# Shaping a nanobody against a DUF6894 protein

The target is a DUF6894 family protein from Acetobacteraceae, or possibly one domain of it: MPRFFFDIDDGETQSTDEEGTELLDGEAASREATSVLPEIARNRRLGGNRRDLTCDVRNGGGQVIFTTSLSQVGRWLKQPLQEVS

The starting nanobody: QVQLQESGGGLVQAGGSLRLSCAASGSISRINVMGWYRQAPGKEREFVAGITRGGGTNYADSVKGRFTISRDNAKNTVYLQMNSLKPEDTAVYYCAVALVGLGLHLLPNPDLWDYWGQGTQVTVSS

A model of the two together, with the target as the first chain:
Amino acid sequence: MPRFFFDIDDGETQSTDEEGTELLDGEAASREATSVLPEIARNRRLGGNRRDLTCDVRNGGGQVIFTTSLSQVGRWLKQPLQEVS
Amino acid sequence: QVQLQESGGGLVQAGGSLRLSCAASGSISRINVMGWYRQAPGKEREFVAGITRGGGTNYADSVKGRFTISRDNAKNTVYLQMNSLKPEDTAVYYCAVALVGLGLHLLPNPDLWDYWGQGTQVTVSS
Repeated sequence: MPRFFFDIDDGETQSTDEEGTELLDGEAASREATSVLPEIARNRRLGGNRRDLTCDVRNGGGQVIFTTSLSQVGRWLKQPLQEVS
Repeated sequence: QVQLQESGGGLVQAGGSLRLSCAASGSISRINVMGWYRQAPGKEREFVAGITRGGGTNYADSVKGRFTISRDNAKNTVYLQMNSLKPEDTAVYYCAVALVGLGLHLLPNPDLWDYWGQGTQVTVSS
């Protein structure tokens, strides 16, 4: 089975997959990236009002063949509670 | 979601040996990298050893030659054989897993690990 590599950028740290995973084909790799990214997002407690996670899938030749991302943008519609004494 | 359970900690005399185990359960098909970190009182959590699904390993310099990491992919269990233990090895040892492959040089970065166990105490008496 061909081998695919999953590179993650969580907005603060980039990780490069040097081991890879054997999967049936590129569509299987795209489904793996799409399904794993939300799980990674749940387990990494990134701060701020914007978080962007990206997973790039590379094939054995080093080409990026698929990319997927999650973006969460929060904004205050009213200022959070402020204590002014 | 993955649950990690460490076992094998305890009290041992300097020069002794212990074998830690960490069994993963839950959504285990996605586990790629497994490893061990430790934290002594008043210190930051530090990398001990990691092992990829393909068997690649990395060790902290302070444990090379004394500790051996291994894994059983069929049981989704990682082991840490600790020989020639020293009082400075006293710490809480944490199991960790990552869901995607990591280059061996990245294993010491704690921010790249996705799940952590509750830890097991290892105490080495002089």

The target's site combines an acidic loop (D17, E18, E19), hydrophobic strand residues (F6, I8) and a helix bearing E32, V36, E39, I40 and N43. Numbering runs sequentially along each chain, not by an antibody scheme. All structures and outcomes here are computed, with no experiment behind them.

## L104->Y, D111->L and L112->A

Which word describes predicted binding after these CDR3 replacements? Decline, and a steep one. In the starting design, binder L112 rests against target T13 and S15, while L104 and D111 only graze the target. The mutant cannot be placed reliably. Shortening L112 may remove useful packing, but its effect is not isolated.

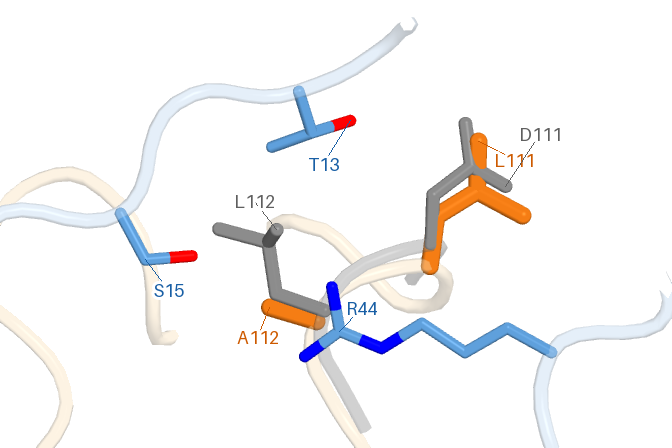
L112->A and D111->L near target T13, S15 and R44, with old side chains gray, new ones orange and target residues blue. Dashes in these pictures mark polar contacts in a single prediction; only those that persist from model to model count as bonds in the text.

## R30->T, T52->N and G101->K

Is predicted binding lower or higher after these replacements? Much lower. Binder R30 originally forms a salt bridge with target E39, and binder T52 hydrogen-bonds to target E19. Threonine cannot supply that charge, though with no dependable pose the cause stays uncertain.

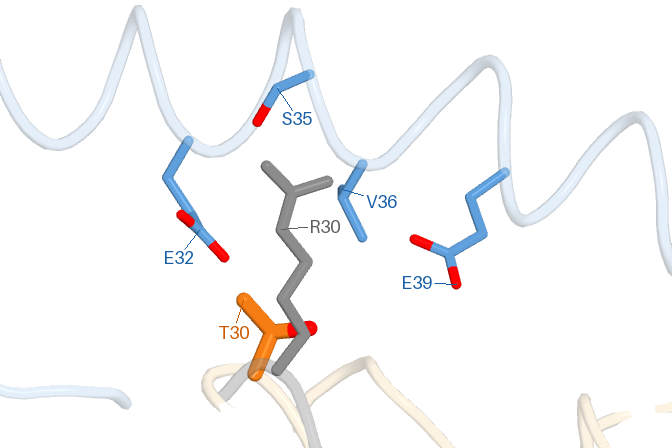
R30->T overlaid on the earlier pose, near target S35 and E39.

## G101->N

Briefly, what does G101->N do to predicted binding? Improves it. This CDR3 glycine merely brushes the target, whereas asparagine packs against target D17 and hydrogen-bonds to it. The neutral amide seems to suit the acidic loop, outweighing losses that include binder G103's backbone bond to target T16. This becomes the best design so far.

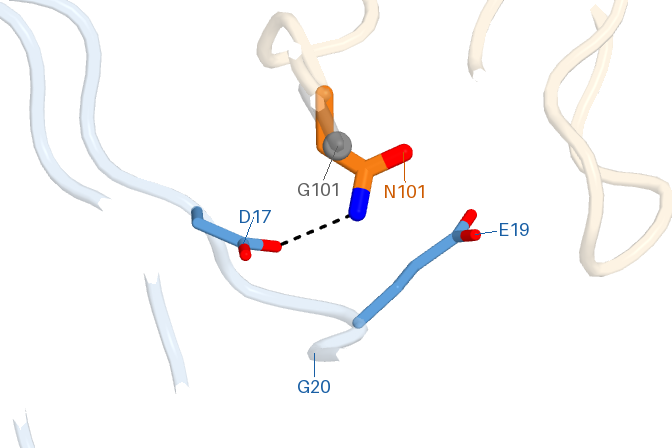
G101->N beside target D17, E19 and G20.

## G54->R, L102->E and Y115->F

What is the predicted consequence of this trio? A large decline, with no trustworthy pose. Phenylalanine lacks the hydroxyl of binder Y115, which hydrogen-bonds to target E39 and N43, and binder E102 may bring negative charge near the acidic loop. Either could contribute.

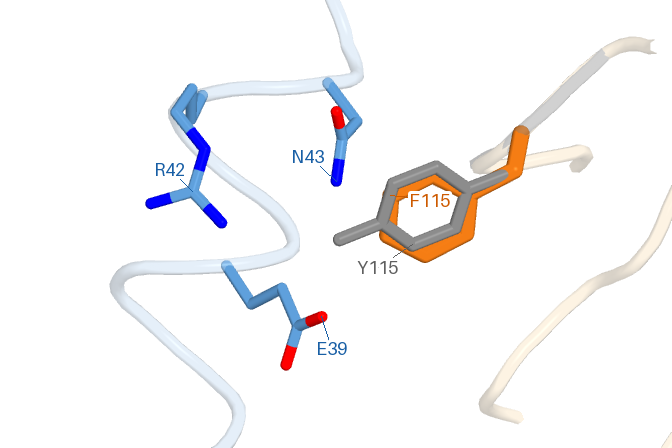
Y115->F overlaid on the earlier pose, near target E39, R42 and N43.

## R30->S and N109->G

Does modelled binding fall or rise with this pair? It falls sharply, and the nanobody's placement becomes uncertain. Binder N109 only skims target T13, so losing binder R30's salt bridge to target E39 is a plausible cause, although glycine could also loosen CDR3.

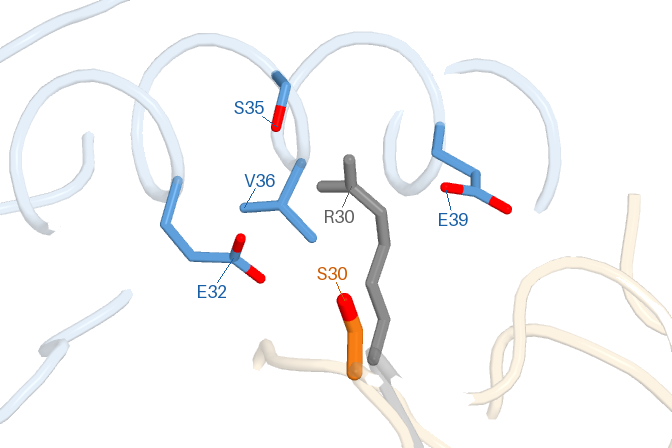
R30->S overlaid on the earlier pose, near target S35 and E39.

## G54->R

In short, how does G54->R alone affect predicted binding? Hardly at all. In CDR2, arginine keeps glycine's backbone hydrogen bond to target E19 and adds packing there, but sits near the similarly charged target R3. The effects may cancel, and the replacement is set aside.

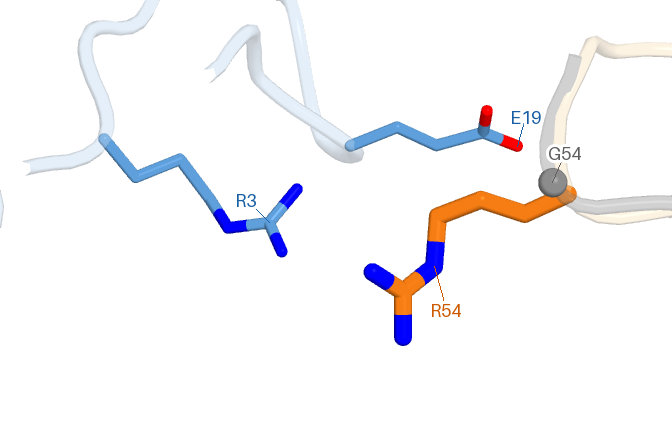
G54->R near target R3 and E19.

## I31->L

What change in binding is predicted for I31->L? Essentially none. The CDR1 isoleucine has no lasting target contact, while leucine reaches target F6 and T21. Binder T52 loses its packing against target E19, perhaps offsetting that gain. The best design so far still carries only G101->N.

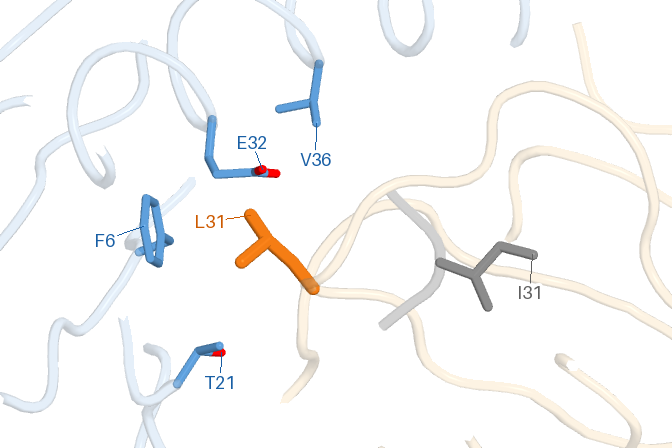
I31->L near target F6 and T21, with the old binder overlaid on the new pose.

## I31->L, G54->R and D114->Q

Is computed binding lower or higher with these three together? Higher. Binder L31 and R54 pack as they do singly. In CDR3, Q114 gives up aspartate's salt bridge to target R44 and packs against target I40 as well as N43, while binder Y115 lets go of target N43.

A neutral side chain may sit better beside the hydrophobic I40. Since the other two replacements do little alone, the gain probably comes from D114->Q or the combination. All three are carried forward.

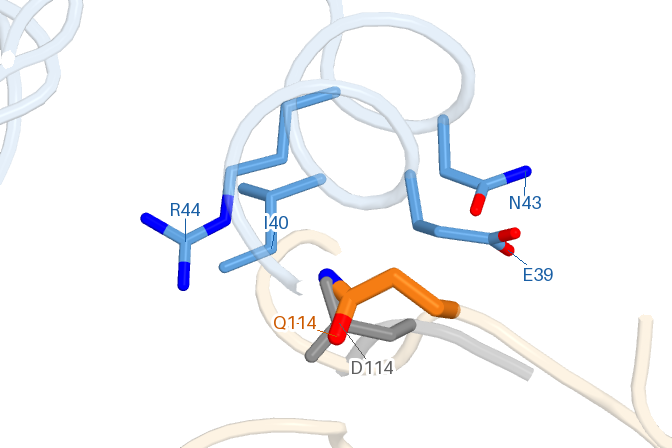
D114->Q among target I40, N43 and R44.

## Y115->I

Briefly, what does Y115->I do to expected binding? Impairs it severely. The CDR3 tyrosine now hydrogen-bonds to target E39 and R42, whereas isoleucine makes no persistent contact. This charged stretch of helix apparently needs tyrosine's reach and polar tip.

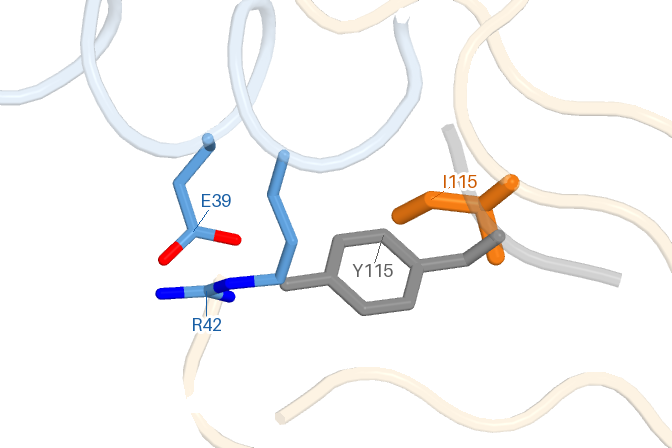
Y115->I beside target E39 and R42.

## N101->K, L106->H and Q114->V

Which word sums up this mutant's predicted binding? Decline, by a wide margin. Binder K101 gains a salt bridge to target E19 but loses the hydrogen bond to D17. Binder H106 abandons leucine's packing on target T13 and S15, and binder V114 misses target I40. The new charge pair seemingly cannot repay these losses.

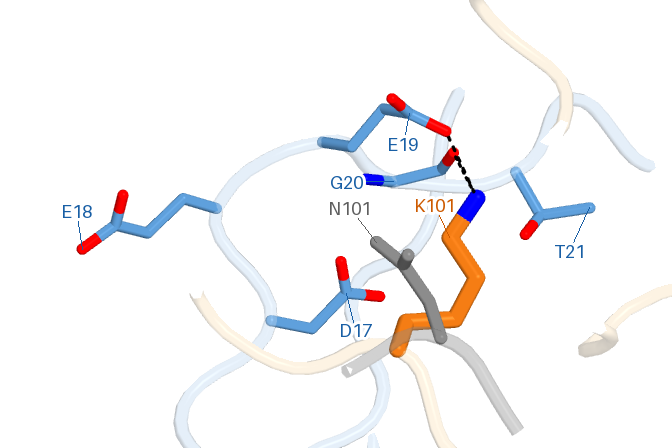
N101->K beside target D17, E19 and G20.

## G56->R and P110->E

Is predicted binding lower or higher after this pair? Neither; it is essentially the same. Binder G56 grazes target E19, and arginine there forms a salt bridge with target E18, perhaps too exposed to add much. Binder position 110 makes no stable contact either way. The pair is not kept.

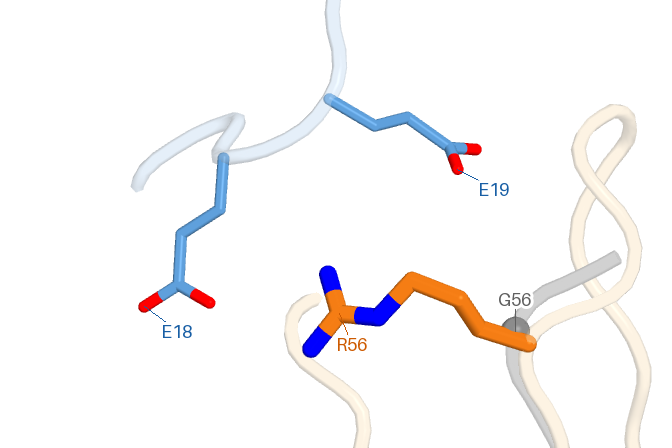
G56->R near target E18 and E19.

## V100->L and Q114->H

Put simply, how does this pair affect modelled binding? It impairs it greatly. Binder L100 meets target I8, V36 and I40 just as valine does, while binder H114 keeps target I40 but loses N43. Binder L106 also slips off target T13. The bulkier side chains may shift CDR3.

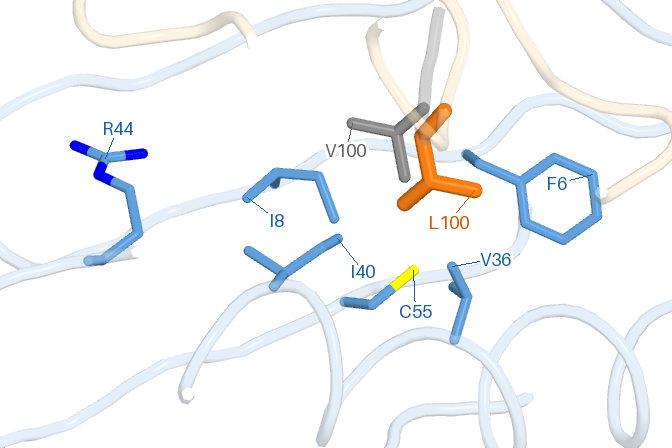
V100->L among target I8, V36 and I40.

## R30->K, L31->R and R54->S

What is the predicted consequence of these replacements? A major decline, with no credible docking. Binder R30 by now lies against target L23 and E32, binder L31 against target F6 and T21, and binder R54 against target E19. Putting a charge beside the hydrophobic F6 is one possible culprit.

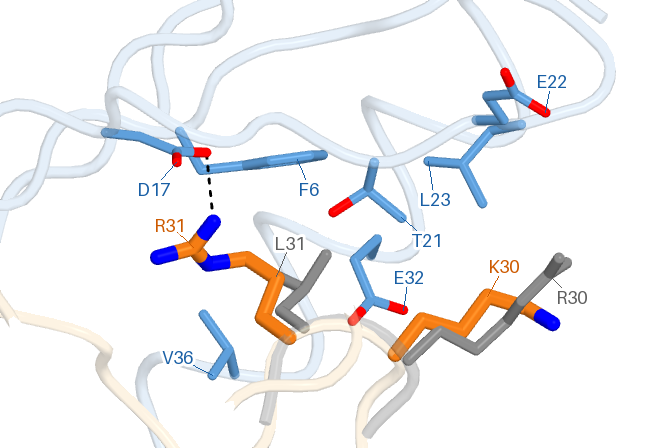
L31->R and R30->K near target F6, T21, L23 and E32.

## S29->P and L31->F

Is expected binding weaker or stronger with these CDR1 replacements? Far weaker. Binder P29, like serine, only brushes target E32. Binder F31 keeps target F6 but trades T21 for E32 and V36, and binder V100 loses target V36 and I40. The ring may crowd CDR3, or proline may distort CDR1.

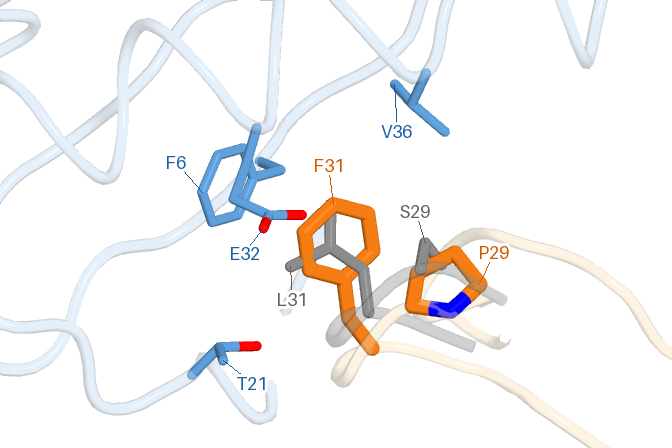
L31->F and S29->P near target F6, T21, E32 and V36.

## L99->K, L112->Q and Q114->S

Briefly, what does this trio do to predicted binding? Impairs it badly, leaving no reliable pose. Beforehand, binder L99 lies against target V36 and E39, binder L112 against target T13, and binder Q114 against target I40 and N43. More polar or shorter side chains probably undo that packing.

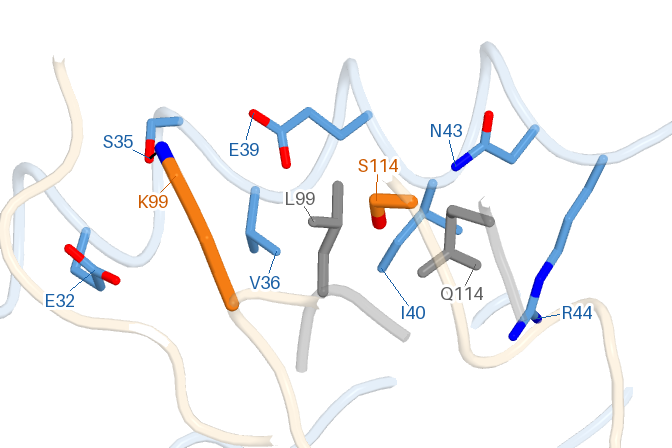
Q114->S and L99->K near target V36, E39, I40 and N43.

## G56->R and V100->A

Which word describes predicted binding after this pair? Improvement. Binder R56 only skims target E18 and E19, and binder A100 surrenders valine's packing, just grazing target I8, so their own contacts do not explain the gain. Elsewhere, binder S29, R53 and N101 gain hydrogen bonds to target E32, E19 and T21, respectively. Alanine may let the loops settle, though no mutant isolates it. Both replacements are kept.

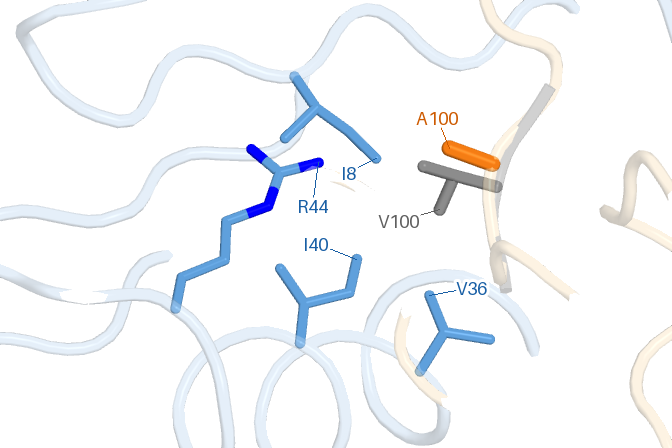
V100->A near target I8, V36 and I40.

## What this target wants from a binder

The overall best design, predicted to bind far better than the start, carries I31->L, G54->R, G56->R, V100->A, G101->N and D114->Q: QVQLQESGGGLVQAGGSLRLSCAASGSISRLNVMGWYRQAPGKEREFVAGITRRGRTNYADSVKGRFTISRDNAKNTVYLQMNSLKPEDTAVYYCAVALANLGLHLLPNPDLWQYWGQGTQVTVSS

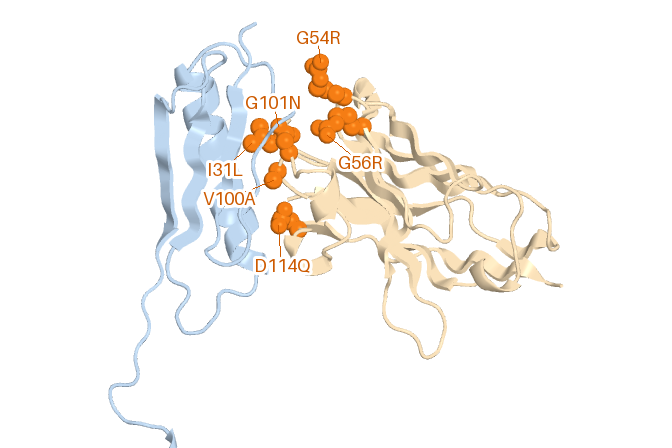
The final complex, with the target pale blue, the binder pale orange and side chains that differ from the start as orange spheres.

Along the target's acidic loop, the predictions favor hydrogen bonds: binder N101 to target D17 and T21, and binder T52 and the backbones of R53 and R54 to target E19. Extra positive charge alone shows no clear benefit.

At the target's helix, they favor tyrosine at binder 115 to reach target E39 and R42, and glutamine at binder 114 against target I40 and N43. Binder leucines supply much of the packing: L31 on target F6 and T21, L99 on target V36 and E39, and L106 and L112 around target T13.

The clearest evidence is for binder N101 and Y115, each isolated by a single replacement. More tentatively, the combined mutants argue against added bulk at binder 100, a charge or ring at 31, replacing R30, and exchanging the packing leucines for small or polar residues.